The target is a bacterial class I SAM-dependent methyltransferase, or one domain of it: MITAAEQRYKKQPQARFILSSVPYQVADFSAASGIFNVRMGRSDEEWWGYLKATLDSLDRTSRLGFAFNCLTSYSDADKMRDYLYYADPCLLFDHCKRFYSSNVALLHDYGLYEFTILVRKQ

The starting binder is a nanobody: QVQLQESGGGLVQAGGSLRLSCAASAAIDSRFTVGWYRQAPGKERAAAAAANAAGQAYAADSVKGRFTISRDNAKNTVYLQMNSLKPEDTAVYYCAADSVRYPGEEYWGQGTQVTVSS

Backbone model:
């Protein structure tokens, strides 16, 4: 849940919470919630490209770090929806470690069909 | 708890338009993906269009370019604009609000009939 990321970043001097679009202004922290789930009819490969481009933008515009959530590939199959994107939490964690920071947390312990990744920049 | 009520269904000739409305009894906040599902006689219920709180929208291939979903959070209302209607669009249309990340949190309307004559 992005709420957990919000609690961790509340005390930062400048934090930004994103519900819709990729930011173009630079902030100390950014949190993106619910912007990766409806794939708008794109293939998983196209949506992965959008996800990576969006994370690159968050990395460029977030001085101290960023967080985001995705629906999880560990969701119950009978509850999945065809128009939604269900990400592999381990694949995304690995991507974030390789391209953005050594300081990455994966939160998948709060009982929802989602996970949260927090990237802290040194 | 959210109650959903559809309106705007009816009989229309092929090529015509209808706008469906779905009124919610309480605010549909950012947890919810809203959608219009349809069930034709003898078929499974399927998503026709859906949108998340970020405004990212899905439309099934069969209705892409013809159906547009929108939401007005100030009025707690979801709309489906249906243009260039075809007889195969005949179905009961259901409004739904689904917290897709939260197990078991979904709300459905009772449905409204749309009939497209040739």
């Amino acid at each position: 849940m992005i709420t957990a990321a919000e609690q961790r970043y509340k005390k930062q001097p400048q934090a930004r919470f994103i519900l819709s679009s990729v930011p173009y202004q630079v902030a100390d922290f950014s949190a993106a919630s619910g912007i990766f789930n409806v794939r708008m009819g794109r293939s998983d490969e196209e949506w992965w490209g959008y996800l990576k481009a969006t994370l690159d933008s968050l990395d460029r515009t977030s001085r101290l770090g960023f967080a985001f959530n995705c629906l999880t590939s560990y969701s119950d199959a009978d509850k999945m929806r065809d128009y939604l994107y269900y990400a592999d939490p381990c694949l995304l964690f690995d991507h974030c470690k390789r391209f953005y920071s050594s300081n990455v947390a994966l939160l998948h312990d709060y009982g929802l069909y989602e996970f949260t990744i927090l990237v802290r920049k040194q | 708890q959210v109650q959903l009520q559809e309106s705007g269904g009816g009989l229309v000739q092929a090529g015509g338009s209808l706008r469906l409305s779905c009124a919610a009894s309480a605010a549909i906040d950012s947890r919810f993906t809203v959608g219009w599902y349809r069930q034709a006689p003898g078929k499974e219920r399927a998503a026709a269009a859906a949108a998340n709180a970020a405004g990212q929208a899905y439309a099934a291939d069969s209705v892409k370019g013809r159906f547009t979903i929108s939401r007005d959070n100030a009025k707690n209302t979801v709309y489906l604009q249906m243009n260039s209607l075809k007889p195969e669009d005949t179905a009961v249309y259901y409004c739904a609000a689904d917290s897709v990340r939260y197990p078991g949190e979904e709300y459905w309307g009772q449905g409204t009939q749309v009939t497209v004559s040739s």

The site is mostly loops. The binder's CDR2 lies along target G34, I35, N37, V38 and M40, its CDR3 reaches target L71, R81, L84 and L112 to E114, and several binder side chains gather around target Y83. Numbering is sequential along each chain, not an antibody scheme. Mutated positions always belong to the binder, and the residues they touch to the target.

All structures and binding effects here are computed, not measured. Each design is built from, and compared with, the best so far, called the incumbent.

Design 1 changes CDR3: D to S at position 98, V to P at 100, R to F at 101 and Y to I at 102. D98 pairs with R81, V100 packs against L71 and L84, R101 binds E114 and the Y113 backbone, and Y102 rests on L112. The set is predicted to be very harmful. No reliable pose emerges, plausibly because two salt bridges go while proline constrains the loop.

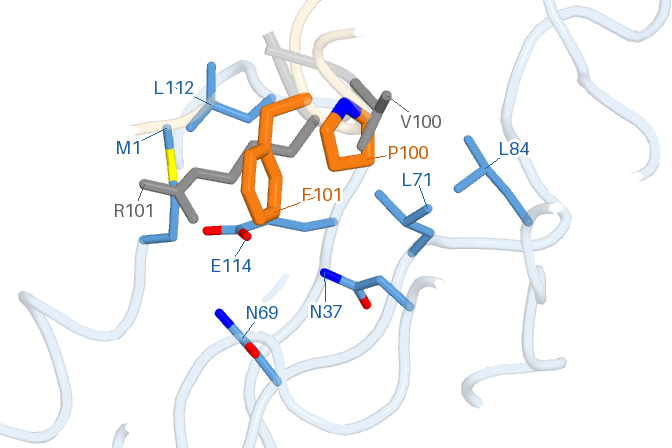
R to F at 101 and V to P at 100 near target L71, L84 and E114, with old side chains gray, new ones orange and target residues blue. Here and below, any dashes link polar atoms that lie close in one sampled model; some don't hold up in repeat predictions, and the text doesn't count them.

Design 2 makes A to V at position 50, A to G at 57, D to I at 98 and P to W at 103. A50 touches Y83, A57 grazes V38 and M40, D98 pairs with R81, and P103 lies against L112 and Y113. It is predicted to bind better and becomes the incumbent. In a shifted pose, V50 reaches V38 and M40 as well as Y83, I98 packs against R81, W103 only brushes Y113, and G57 has no steady partner. Added nonpolar packing may outweigh the lost salt bridge.

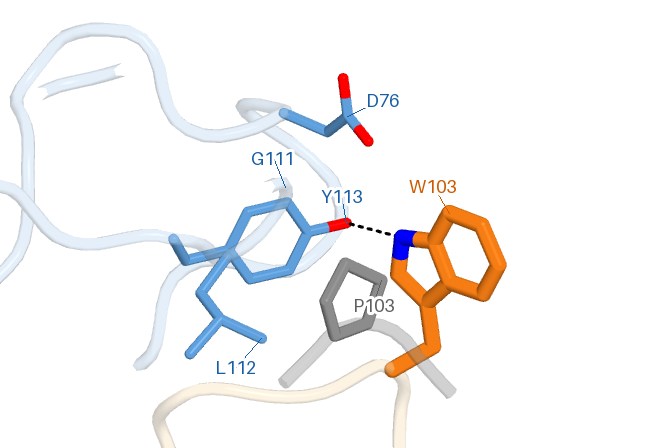
P to W at 103, beside target L112 and Y113.

Design 3 tries N to L at position 52, Y to R at 58, V to T at 100 and Y to R at 102. N52 sits on G34 and V38, Y58 on V38, M40 and R42, V100 on L71 and L84, and Y102 on L112. These mutations are expected to hurt badly. The binder cannot be placed with confidence; arginine beside target R42 may be one liability.

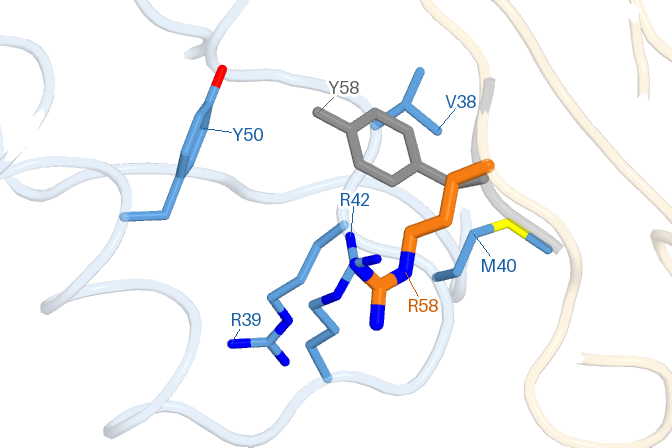
Y to R at 58, overlaid on the earlier pose near target V38, M40 and R42.

Design 4 has I to V at position 98, S to A at 99, R to S at 101 and E to I at 106. I98, E106 and, faintly, S99 contact R81, while R101 holds L112, Y113 and E114. Predicted binding is far worse, with no dependable pose. Removing the charged partners of both R81 and E114 is a likely cause.

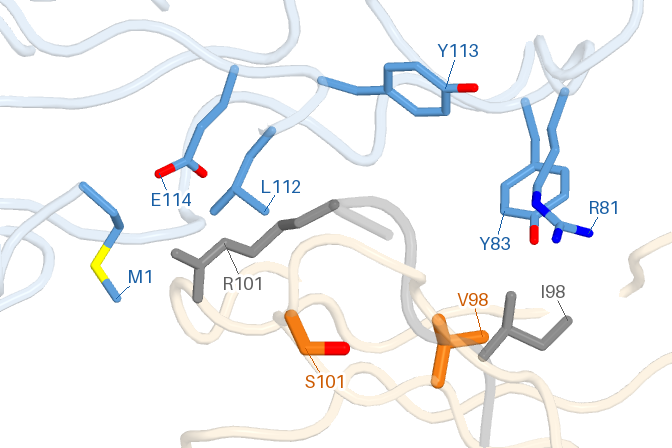
R to S at 101 and I to V at 98, overlaid on the earlier pose near target R81 and E114.

Design 5 combines N to D at position 52, A to I at 59, R to Y at 101 and Y to F at 102. N52 meets G34 and V38, A59 skims M40, R101 pairs with E114, and Y102 covers L112. The combination is predicted to be very harmful and leaves the pose uncertain. Tyrosine cannot replace arginine's charge, which may contribute.

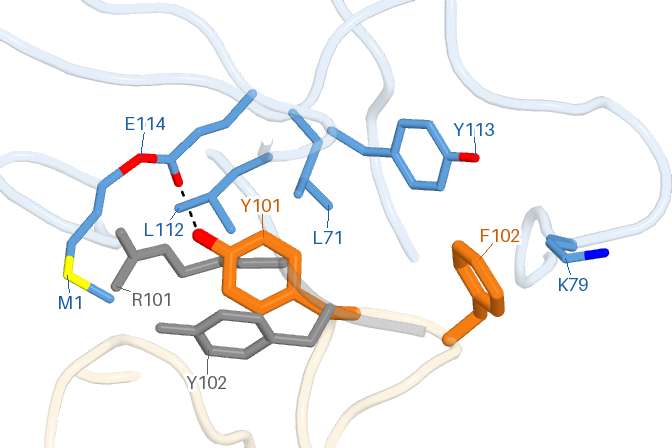
R to Y at 101 and Y to F at 102, near target L112, Y113 and E114.

Design 6 makes T to H at position 33 in CDR1, I to K at 98, V to I at 100 and W to V at 103. T33 grazes N37 and V38, I98 lies on R81, V100 on L71 and L84, and W103 brushes Y113. It is predicted to bind much worse. No trustworthy pose appears, and lysine facing R81 suggests charge repulsion.

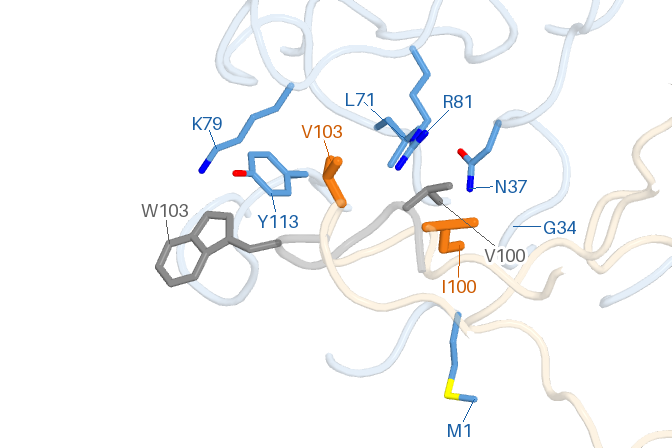
V to I at 100 and W to V at 103, near target N37, L71 and Y113.

Design 7 carries Q to G at position 56, I to D at 98, S to D at 99 and W to P at 103. Q56 hydrogen-bonds to target Y50, I98 and more loosely S99 touch R81, and W103 skims Y113. The changes are expected to hurt. D98 regains its salt bridge and P103 packs against Y113, but G56 and D99 hold nothing steadily, and binder A47 leaves Y83. Those losses apparently outweigh the restored contacts.

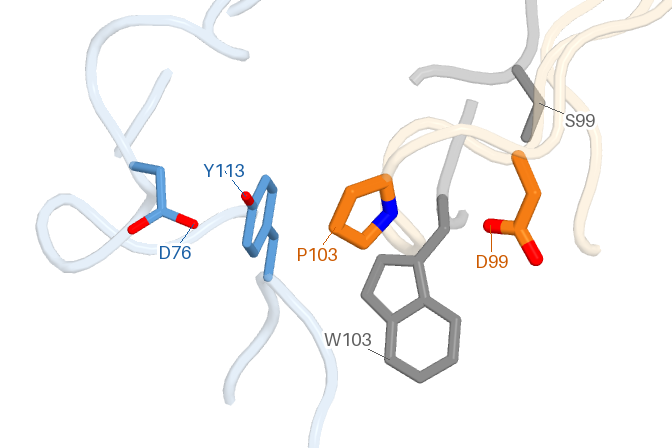
W to P at 103 and S to D at 99, with target D76 and Y113.

Design 8 introduces N to D at position 52, Q to T at 56, V to G at 100 and W to G at 103. The old residues touch, respectively, G34 and V38, Y50, L71 and L84, and, lightly, Y113. Binding is predicted to be much worse. The pose is different: G100's backbone bonds to N37, D52 grazes R42, and T56 and G103 lack steady partners. Two glycines probably cost CDR3 both packing and stiffness.

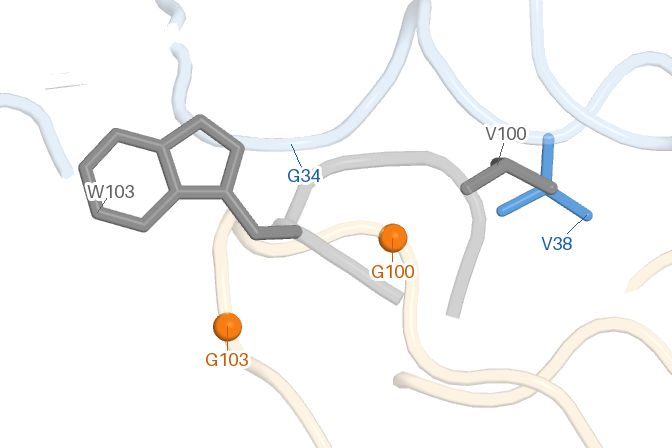
V to G at 100 and W to G at 103, with the old binder overlaid on the new pose near target G34 and V38.

Design 9 makes N to E at position 52, A to D at 53, Y to W at 58 and V to I at 100. N52 contacts G34 and V38, A53 skims S33 and G34, Y58 spans V38, M40 and R42, and V100 meets L71 and L84. The set is predicted to be harmful. Yet E52 bonds to N37, W58 adds W47 and a bond to the V38 backbone, and I100 keeps both leucines. D53 has no steady contact, and binder Q56 loses Y50 while binder R101 loses L112. The contacts do not clearly explain the result.

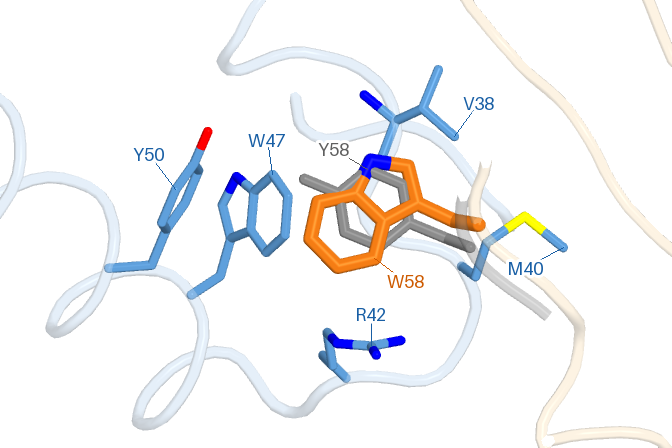
Y to W at 58, among target V38, M40, R42 and W47.

Design 10 tries A to I at position 51, N to I at 52, A to N at 54 and R to I at 101. The two alanines and N52 lie by the G34 to V38 stretch, and R101 pairs with E114. This is expected to hurt greatly, and the pose is unresolved. Crowding in CDR2 or the missing charge could be responsible.

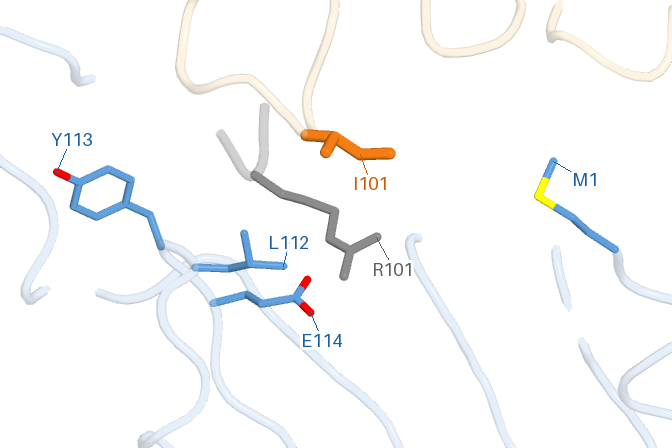
R to I at 101, near target L112, Y113 and E114.

Design 11 has T to I at position 33, G to A at 57, I to V at 98 and V to A at 100. T33 grazes N37 and V38, G57 has no steady partner, I98 lies on R81, and V100 on L71 and L84. The set is predicted to be harmless but no help, so the incumbent stays. The pose shifts, and I33 packs against V38, Y83 and L84. However, A100 keeps only L71, V98 and A57 make glancing contacts, and binder V50 loses V38 and M40. Gains and losses seem to cancel.

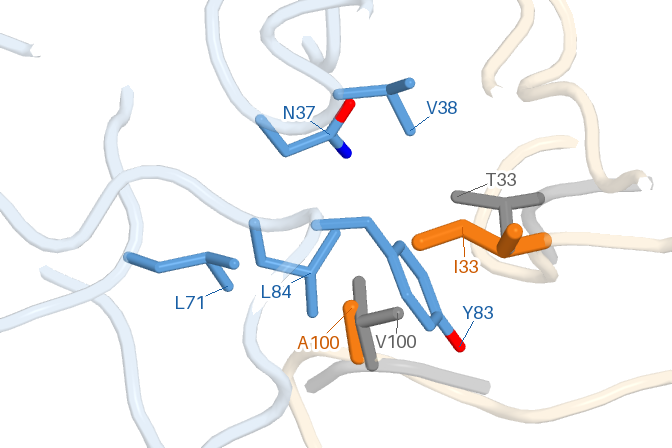
V to A at 100 and T to I at 33, near target V38, L71, Y83 and L84.

Design 12 makes N to T at position 52, Q to M at 56, Y to F at 58 and E to D at 106. N52 touches G34 and V38, Q56 bonds to Y50, Y58 covers V38, M40 and R42, and E106 pairs with R81. It is predicted to bind far worse, without a credible pose. These modest substitutions offer no clear culprit, though each alters a polar group or its reach.

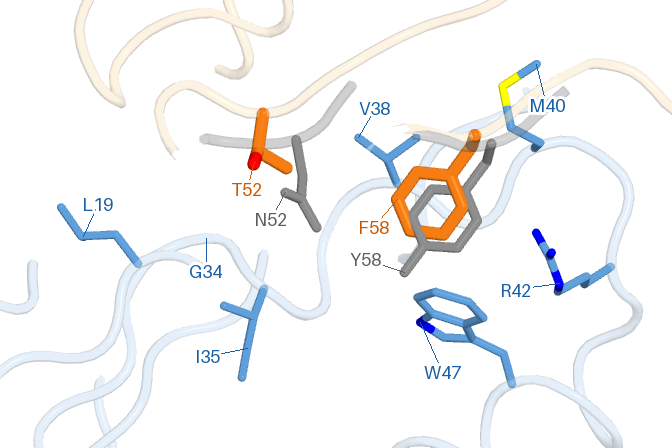
Y to F at 58 and N to T at 52, near target G34, V38, M40 and R42.

Design 13 combines T to I at position 33, V to I at 100 and Y to S at 102. T33 skims N37 and V38, V100 meets L71 and L84, and Y102 rests on L112. The mutations are predicted to be helpful, and all three pass into the incumbent. I33 packs against V38 and Y83, I100 adds N37 to both leucines, and S102 only brushes L112 and Y113. Fuller nonpolar packing is the likely gain. Each isoleucine has also appeared without an overall benefit, so neither earns the credit alone.

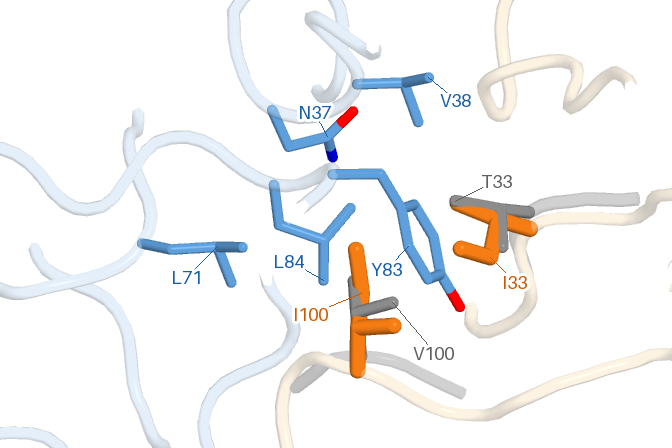
V to I at 100 and T to I at 33, among target N37, V38, L71, Y83 and L84.

Design 14 makes A to E at position 53, Y to I at 58, S to D at 102 and E to R at 106. A53 grazes G34, Y58 spans V38, M40, R42 and W47, S102 brushes L112 and Y113, and E106 pairs with R81. This design is predicted to bind better and takes over as incumbent. The pose shifts: E53 bonds to N37, I58 keeps only M40, D102 skims R81, and R106 packs on Y83 with a backbone hydrogen bond. Binder R31 now pairs with E114, and binder I98 reaches Y83 and L84, while binder I33 and Y37 leave Y83. The benefit probably comes from this reseating as a whole.

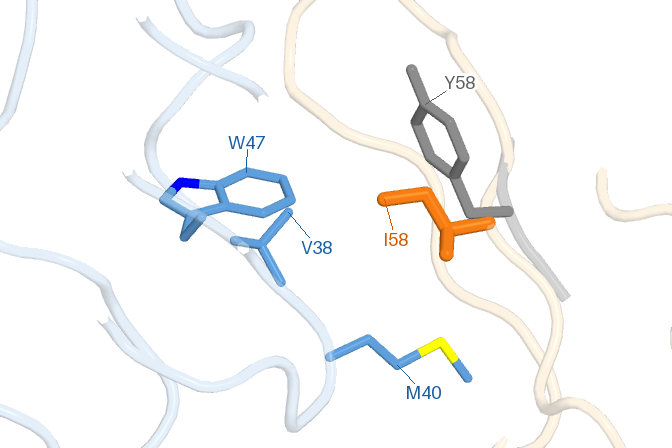
Y to I at 58, with the old binder overlaid on the new pose near target V38, M40 and W47.

Design 15 tries E to W at position 53, R to S at 101 and R to T at 106. E53 touches G34 and bonds to N37, R101 now only grazes M1, and R106 holds Y83. The set is expected to hurt severely and yields no reliable pose. A bulky indole may fit poorly where glutamate bonded.

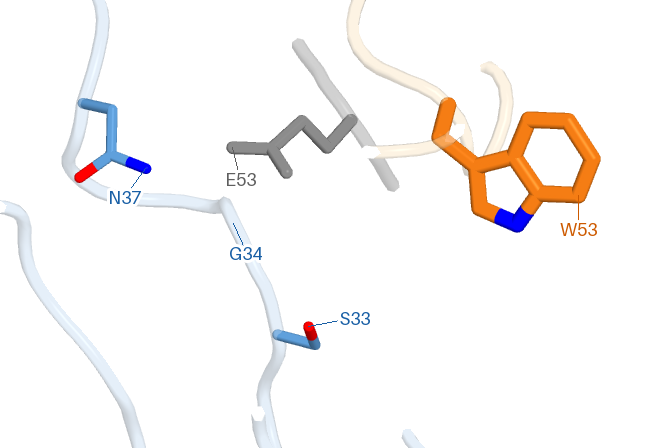
E to W at 53, overlaid on the earlier pose near target S33, G34 and N37.

Design 16 has I to R at position 100, G to L at 104 and R to L at 106. I100 packs against L71, and the backbones of G104 and R106 bond to Y83. Predicted binding is much worse. In a shifted pose, R100 merely skims M1, L104 meets K79, L106 has no steady partner, and binder R31 loses E114. Backbone bonds depend on loop shape, which replacing glycine may disturb.

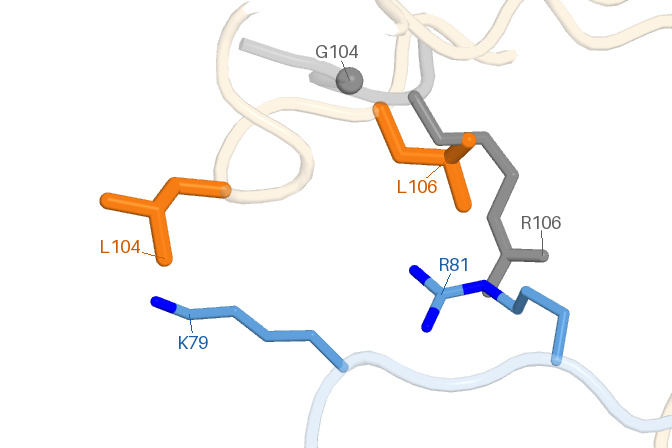
G to L at 104 and R to L at 106, with the old binder overlaid on the new pose near target K79 and R81.

Design 17 makes A to G at position 54, I to L at 58, I to R at 100 and G to S at 104. A54 lightly touches I18, L19 and S33 to I35, I58 lies on M40, I100 on L71, and G104 bonds to Y83. The mutations are predicted to be very harmful, with no settled pose. As in design 16, a charge aimed at L71 and the loss of glycine are both suspects.

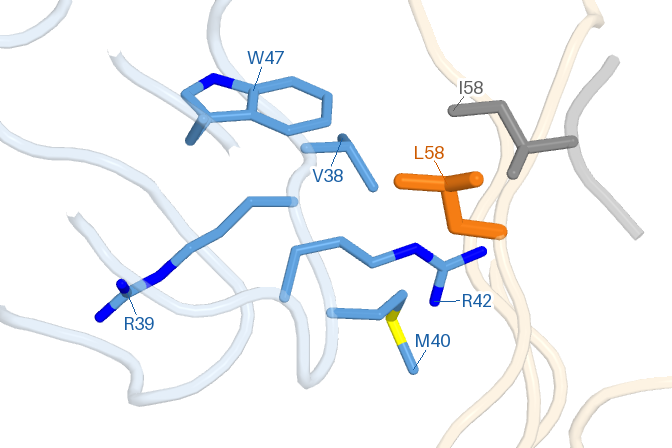
I to L at 58, near target V38, M40 and W47.

Design 18 carries E to N at position 53, A to H at 54 and E to D at 105. E53 bonds to N37, A54 skims the loops around L19 and G34, and E105 pairs with R81. It is predicted to bind far worse and cannot be placed reliably. The shorter side chains may fall short of their partners, or histidine may crowd the loops.

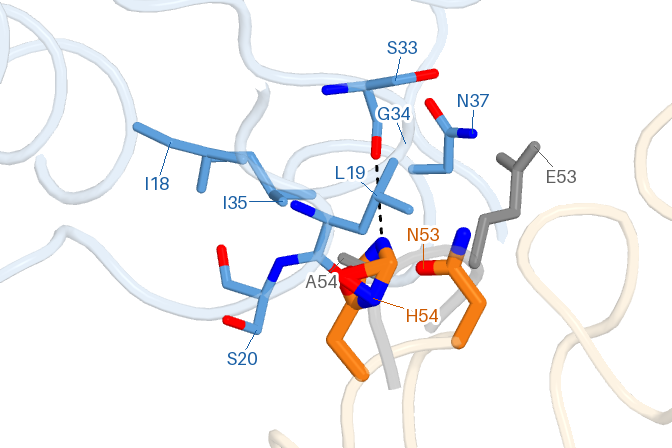
A to H at 54 and E to N at 53, near target L19, G34 and N37.

Design 19 makes A to V at position 59, R to L at 101, D to N at 102 and E to N at 105. A59 grazes M40, R101 grazes M1, D102 skims R81, and E105 forms a salt bridge with R81. The set is expected to hurt badly, and the pose is uncertain. Neutralizing both acids near R81 is a plausible reason.

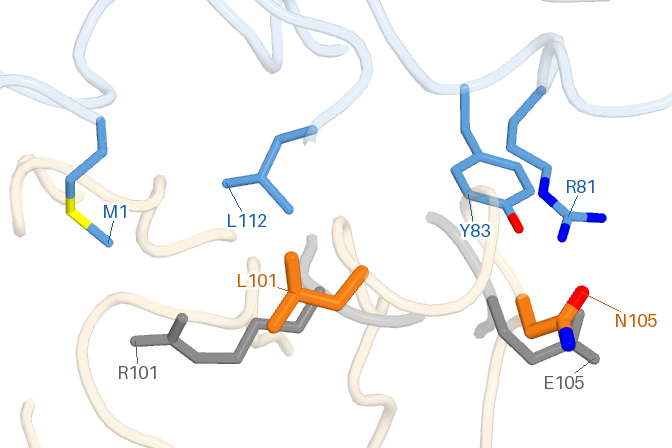
R to L at 101 and E to N at 105, overlaid on the earlier pose near target M1 and R81.

The best overall is design 14, which carries forward the mutations of designs 2 and 13. It is predicted to bind far better than the start, with a confidently modelled interface: QVQLQESGGGLVQAGGSLRLSCAASAAIDSRFIVGWYRQAPGKERAAAAVANEAGQGIAADSVKGRFTISRDNAKNTVYLQMNSLKPEDTAVYYCAAISIRDWGERYWGQGTQVTVSS

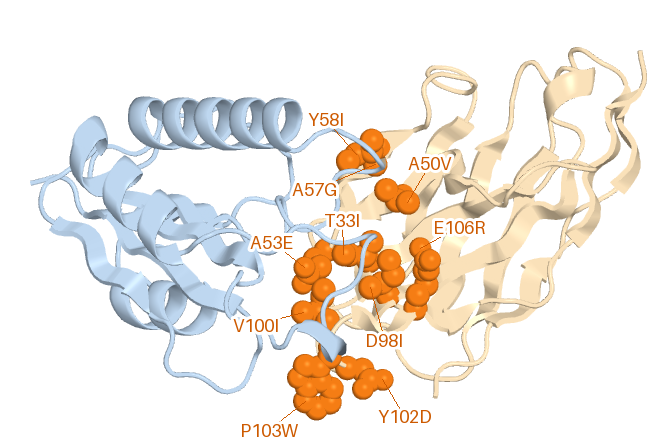
The whole final complex, with the target pale blue, the binder pale orange and side chains that differ from the start as orange spheres.

For this target, the predictions favor aliphatic side chains on its nonpolar patches: binder I33, V50 and I58 on target V38 and M40, and binder I98 and I100 on target Y83, L84 and L71. Around these they favor matched charges, with binder R31, D61 and E105 facing target E114, R42 and R81. Long polar side chains suit binder positions 53 and 56, which bond to target N37 and the S20 backbone. They also favor a CDR3 shape that lets the backbones of binder W103, G104 and R106 bond to target R81 and Y83.

The predictions argue against arginine at binder position 100, replacing binder G104, and leaving target R81 without an acidic partner. Every design that replaces binder N52 or R101 also fares worse, although the best design's contacts do not explain why these should matter. Because mutations always come in groups, these preferences are inferences about combinations, and none is established for a single residue.